The target is a putative pre-16S rRNA nuclease from the Parcubacteria group, and the sequence used here may be just one domain of it.

Target sequence: MKEYLGVDWGEKRIGLAVGNDEIKIATPFKTVANLEELLAVIEAEAIESLVIGDPRKMSGAAANNPLWLDFMARLQKKSACSVILLDERLSSLAADALPGTKKTKASRDEIAATLILQSYFDQVI

The site takes in a loop from Glu22 to Ala26 with its flanking strands, the stretch around Ala97, Leu98 and Pro99, and the C-terminal helix bearing Gln118. Facing it is a three-helix minibinder of 67 residues. Every structure and every conclusion about binding here is a computational prediction, not a measurement.

Starting design: QFLSAEKIERIERKLERMIERFGFETYREAIDYVRVLAEKRRDKGLDPDIYLLLIEILRRMEERAKQ

Each variant is made from the running best and compared with it, beginning with this design.

The first change is Tyr33→Leu in the binder's second helix, where the tyrosine rests against the target's Ala97 and Leu98. Computed binding goes down, and the variant cannot be placed reliably on the target. Leucine is still hydrophobic, but it probably lacks the reach and flat face with which the ring covers this patch.

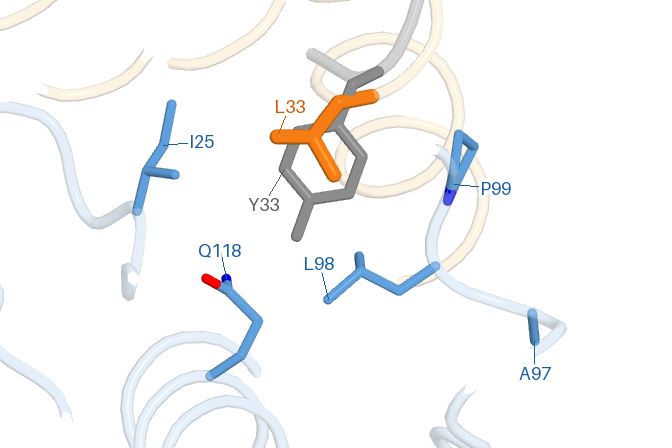
Tyr33→Leu near the target's Ala97 and Leu98, with the old side chain gray, the new one orange and target residues blue. In every panel, a dashed line is a polar contact in that particular model; the text follows the consensus of the predictions, so the two can differ.

Next, Phe22→Ile comes together with Glu25→Gln. The binder's Phe22, in helix 1, lies against the target's Thr27, Pro28, Leu98 and Thr114, while its Glu25, in the following loop, touches the target's Lys103. The pair sends computed binding down, leaving no dependable model of the complex. I suspect the loss of a ring that spans strand and loop, but removing a negative charge beside a lysine could also contribute.

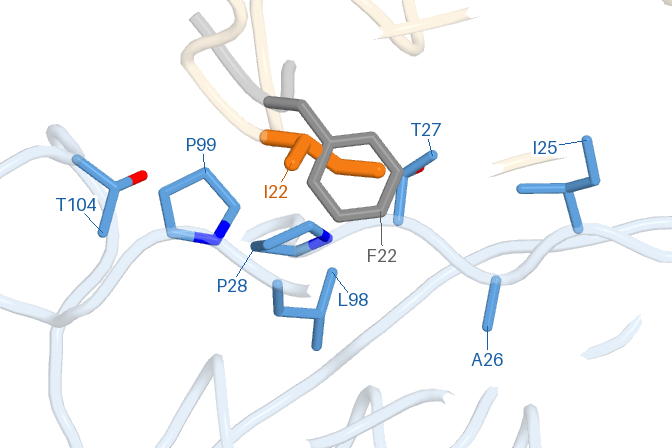
Phe22→Ile, with target residues including Thr27, Pro28 and Leu98.

Another variant combines Leu15→Ile in helix 1 with Leu37→Asp in helix 2. Leu15 has no consistent contact with the target, whereas Leu37 sits against the target's Ile25 and Gln118. Computed binding goes down sharply, and the binder's position becomes uncertain. A carboxylate pressed against isoleucine would give up water for little return, which makes the aspartate the likelier cause, though the two changes are not separated.

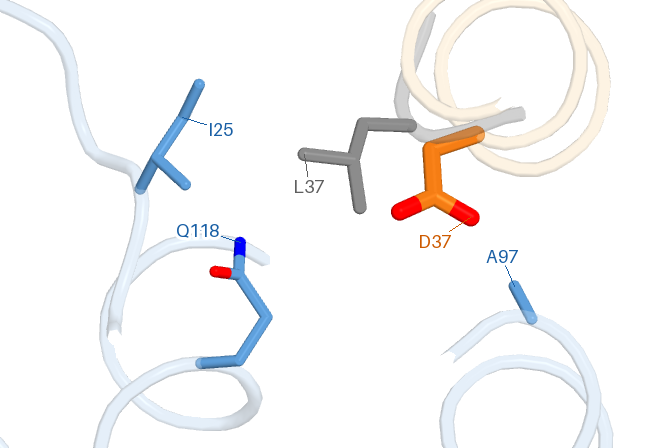
Leu37→Asp, with the variant laid onto the earlier design's pose beside the target's Ile25, Ala97 and Gln118.

In helix 3, Leu54→Asp replaces a side chain that meets the target's Ile23 and Ile25. Here computed binding goes down, with no trustworthy placement of the binder. The likely cost is a negative charge next to two hydrophobic side chains that cannot compensate it.

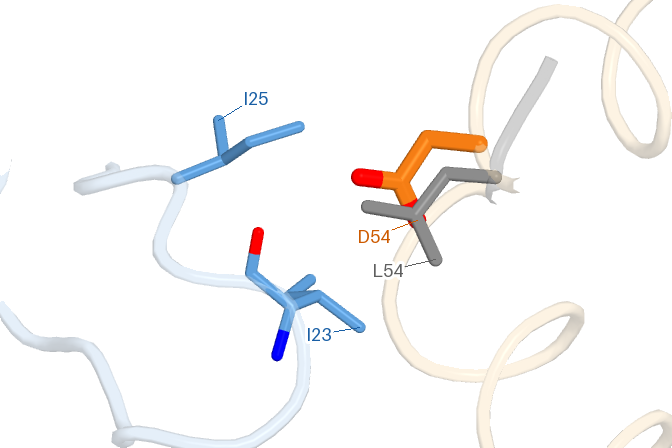
Leu54→Asp beside the target's Ile23 and Ile25.

Arg41→His alters a helix 2 residue that hydrogen-bonds to the target's backbone at Phe121 and Ile125. With histidine, computed binding goes down and the docking is unresolved. Arginine carries its hydrogen-bond donors on a long, flexible arm, and the shorter ring plausibly falls short of the target's C-terminal end.

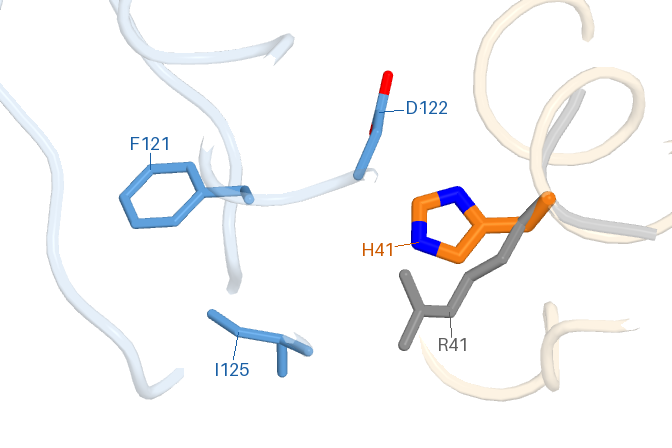
Arg41→His with the target's Phe121, Asp122 and Ile125.

Position 54 of the binder is changed again with Leu54→Phe, at the same contact with the target's Ile23 and Ile25. Computed binding goes down, and no clear arrangement of the two chains emerges. Since phenylalanine is hydrophobic too, the trouble may be a rigid ring too bulky for the space.

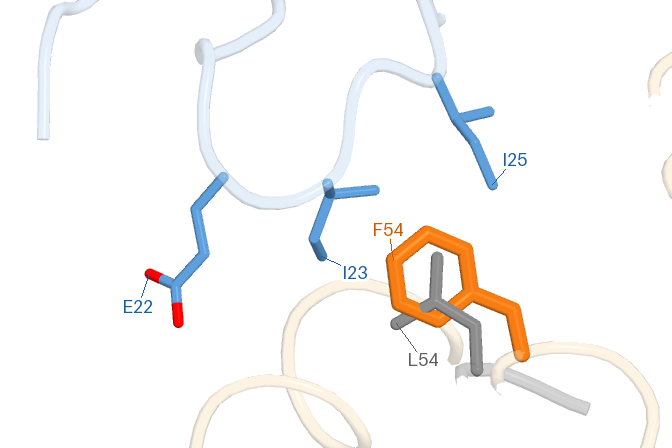
Leu54→Phe near the target's Glu22, Ile23 and Ile25.

Leu37→Ile swaps the binder leucine lying on the target's Ile25 and Gln118 for its isomer. The result is that computed binding goes down. The isoleucine keeps Gln118 but trades Ile25 for the target's Ala94. Elsewhere, the binder's Arg21, Phe22 and Arg41 gain hydrogen bonds involving backbone atoms, with the target's Ala106, Thr104 and Asp122 respectively. Branching closer to the backbone seems to shift the fit, and the added bonds evidently do not make up for it.

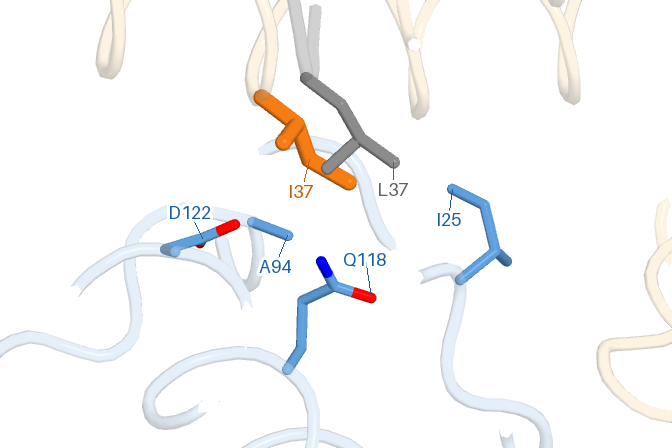
Leu37→Ile among the target's Ile25, Ala94, Gln118 and Asp122.

Leu15→Pro falls in the middle of helix 1, at a residue with no regular partner on the target. Computed binding goes down, and the model offers no reliable pose. Proline lacks the amide hydrogen that a helix needs, so it probably distorts the segment presenting the binder's Lys14, Met18 and Phe22.

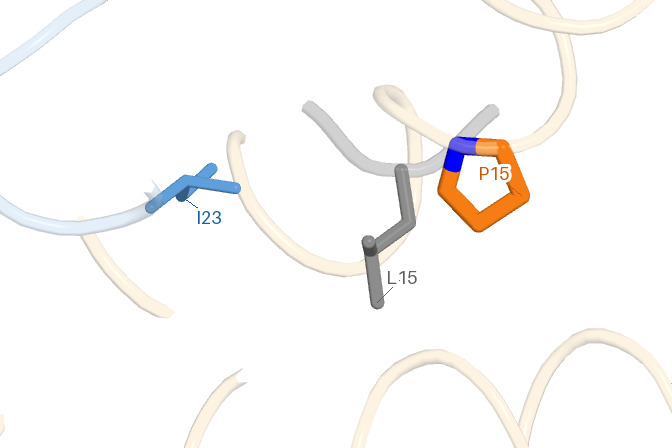
Leu15→Pro with the target's Ile23.

With Leu37→Met, the binder's contact with the target's Ile25 and Gln118 is handed to an unbranched side chain. For this variant computed binding goes down, and where the binder sits is unclear. Aspartate, isoleucine and methionine have now all appeared here in weaker predictions, suggesting that leucine's particular shape matters beyond its hydrophobicity.

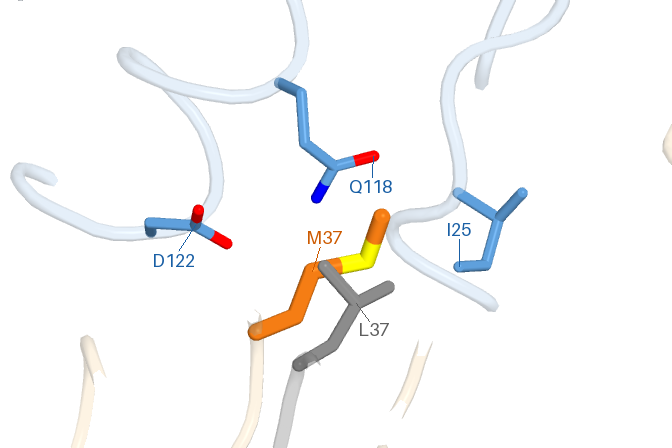
Leu37→Met near the target's Ile25, Gln118 and Asp122.

Back in helix 1, Ile11→Arg replaces a residue that leans on the target's Ile23. Computed binding goes up, and this variant becomes the running best. The arginine lies along the target's Glu22 and forms a salt bridge with it. The binder's Ile50 also gains contact with the target's Lys24, while its Tyr33 and Val36 come away from the target's Ala97. The gain probably reflects a second positive charge joining the binder's Arg10 at this acidic part of the loop.

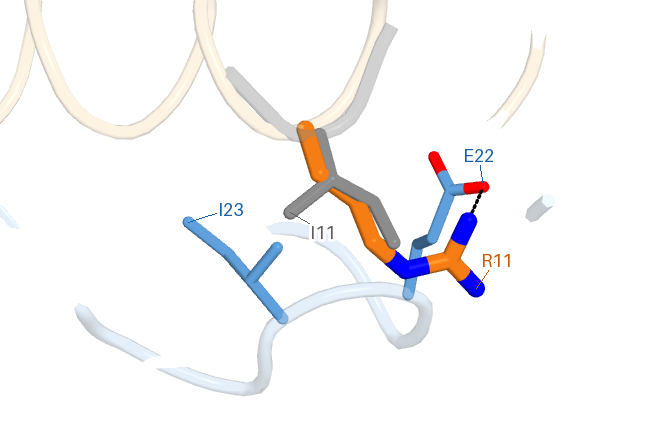
Ile11→Arg beside the target's Glu22 and Ile23.

Glu63→Ala lies late in helix 3, where the glutamate makes no lasting contact with the target. Computed binding goes up, so the alanine is carried forward alongside Arg11. It has no steady partner either, and the contacts do not explain the result. Alanine's preference for helices, or the removal of a negative charge, might help indirectly.

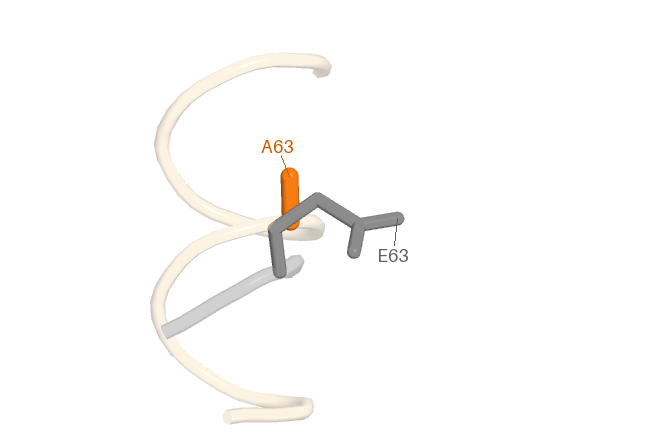
Glu63→Ala, with no target residue close enough to be drawn.

Ile50→Thr changes a helix 3 residue that now touches both Ile23 and Lys24 of the target. This time computed binding goes down. Threonine keeps Ile23 but loses Lys24, presumably because the smaller, more polar side chain offers less surface to the hydrocarbon part of the lysine.

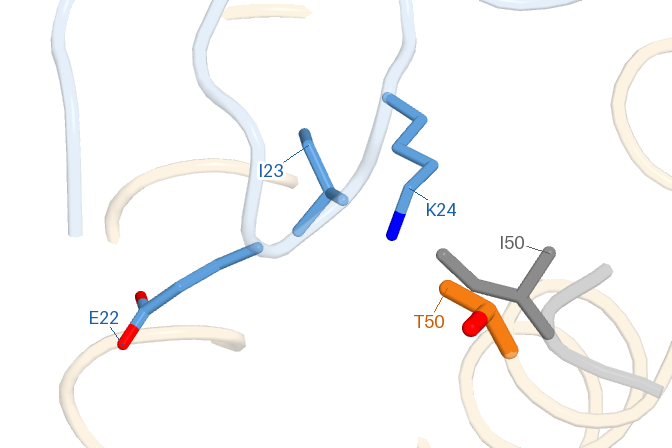
Ile50→Thr near the target's Glu22, Ile23 and Lys24.

Lys44→Val, in helix 2, replaces a lysine that only grazes the target's Asp122 and Gln123. Computed binding is essentially unchanged, and the running best keeps its lysine. Valine just brushes Asp122, so this looks like a peripheral position where a nearby opposite charge contributes little.

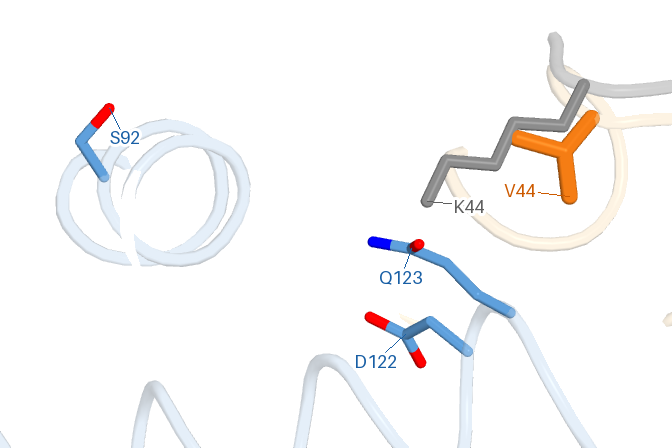
Lys44→Val with the target's Ser92, Asp122 and Gln123.

Two helix 1 changes follow, Lys14→Leu and Arg21→Asn. In the running best, Lys14 contacts the target's Met1, Asn20, Glu22 and Ile23, with a salt bridge to Glu22, and Arg21 lies over the target's Val18 and Thr27. Together they make computed binding go up, and both join the running best. Leucine retains Met1, Glu22 and Ile23, while asparagine stays against Thr27 and hydrogen-bonds to it. The binder's Tyr51 also regains contact with the target's Ile25. With two arginines already serving Glu22, the lysine's charge may be dispensable, and a short amide suits a threonine, but neither change can be credited alone.

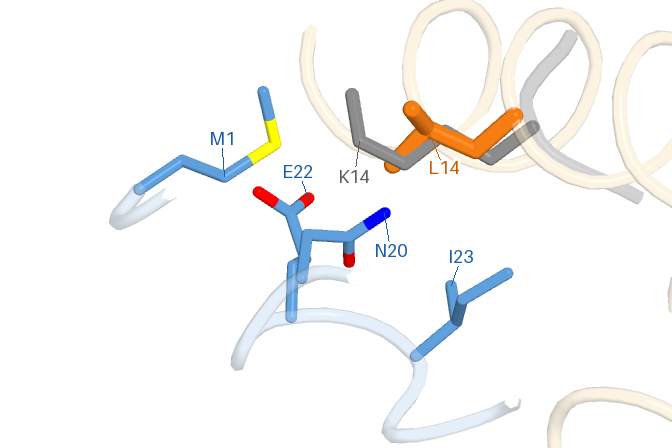
Lys14→Leu among the target's Met1, Asn20, Glu22 and Ile23.

Near the start of helix 1, Lys7→Tyr replaces a side chain that makes only a glancing contact with the target's Glu22. Computed binding stays about level, and the change is not kept. The tyrosine finds no consistent partner, probably because it sits beyond the useful edge of the interface.

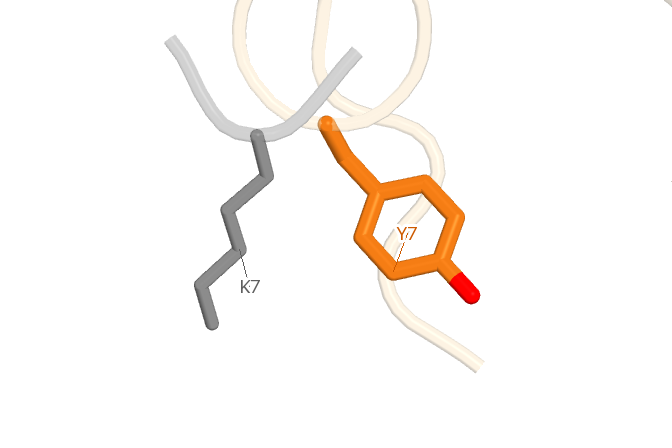
Lys7→Tyr, with no target residue near enough to be shown.

Arg10→Tyr and Arg11→Val then alter both helix 1 residues that lie against the target's Glu22 and form salt bridges with it. Computed binding goes down steeply. The tyrosine touches the target's Met1 and hydrogen-bonds to its Asn20, while the valine scarcely reaches its Ile23. The binder's Lys7 and Glu20 pick up salt bridges with the target's Glu22 and Lys105, respectively. However, the binder's Leu14 loses Met1 and Glu22, and its Asn21 loses the hydrogen bond to Thr27, though it gains the target's Pro28. My reading is that the arginines hold helix 1 in position, although their separate shares are unknown here.

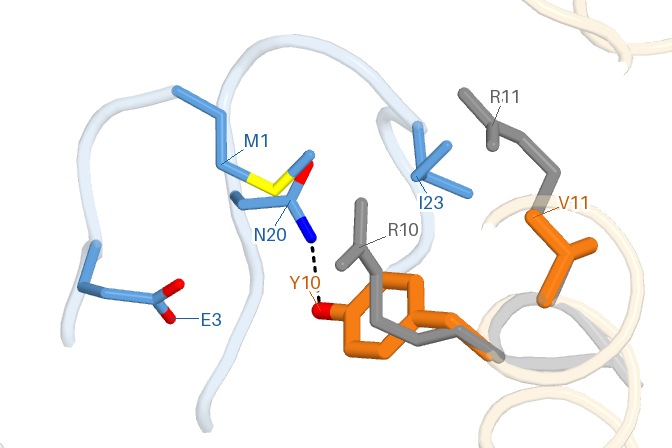
Arg10→Tyr and Arg11→Val, with the old binder laid onto the new pose near the target's Met1, Glu3, Asn20 and Ile23.

Leu54→Asn returns to the helix 3 leucine resting on the target's Ile23 and Ile25. Computed binding hardly moves, and leucine stays in the running best. Asparagine gives up Ile25 but still touches Ile23 and hydrogen-bonds to its backbone. The binder's Arg11 exchanges its salt bridge with Glu22 for a bond to that residue's backbone, and both it and the binder's Leu15 reach Ile23. A neutral residue of roughly leucine's shape thus seems acceptable where charge or bulk was not, although aspartate and phenylalanine were tried in an earlier design.

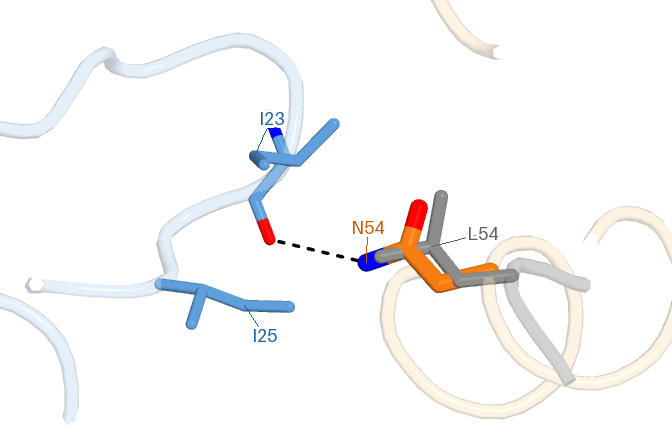
Leu54→Asn beside the target's Ile23 and Ile25.

Glu20→Pro in helix 1 is paired with Lys40→Arg in helix 2. The glutamate has no stable contact with the target, and the lysine lies against the target's Leu93. Computed binding goes down by a large margin. The arginine keeps Leu93 and adds a hydrogen bond to the target's Ser92 and a salt bridge to its Asp122. The proline finds no steady partner, and the binder's Tyr51 loses the target's Ile25. A proline-distorted helix plausibly outweighs the new contacts, but the arginine is never tested alone.

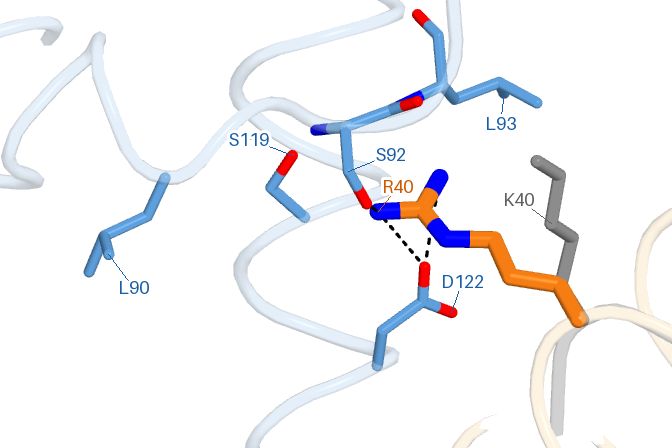
Lys40→Arg with target residues including Ser92, Leu93 and Asp122.

The best design overall carries Ile11→Arg, Lys14→Leu, Arg21→Asn and Glu63→Ala. Its computed binding is far above that of the starting design, and its interface is predicted with confidence.

Final design: QFLSAEKIERRERLLERMIENFGFETYREAIDYVRVLAEKRRDKGLDPDIYLLLIEILRRMEARAKQ

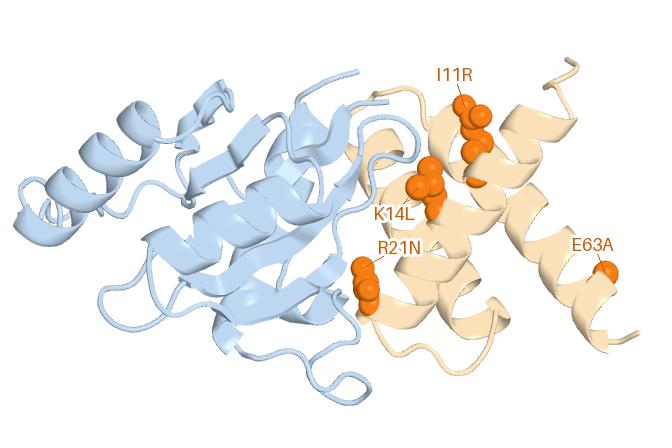
The final complex, with the target pale blue, the binder pale orange and the side chains that differ from the start as orange spheres.

The predictions favor a binder that surrounds the target's Ile23 and Ile25 with well-fitted, mostly hydrophobic side chains and meets its Glu22 with positive charge. On the binder, that means arginines at 10 and 11, with Leu14, Met18, Ile50 and Leu54 around the isoleucines, though asparagine also serves at 54. Position 37 appears to need leucine itself against the target's Ile25 and Gln118. The binder's Tyr51, never varied, hydrogen-bonds to the target's Gln118 and Lys24 backbone, and its Asn21, favored together with Leu14, gives the target's Thr27 a polar partner.

Along the target's Ala97, Leu98 and Pro99, the models favor keeping the binder's aromatic Phe22 and Tyr33, supported by its Phe24 and Val36. Tyr33 and Val36 are both back on Ala97 in the final complex. Arginine is preferred to histidine at binder position 41, although its early backbone bonds are not among the final contacts, and positions 7 and 44 look tolerant. The predictions argue against aspartate facing the isoleucines, a bulky ring at 54, threonine at 50, proline within helix 1, and removing both arginines that meet the target's Glu22.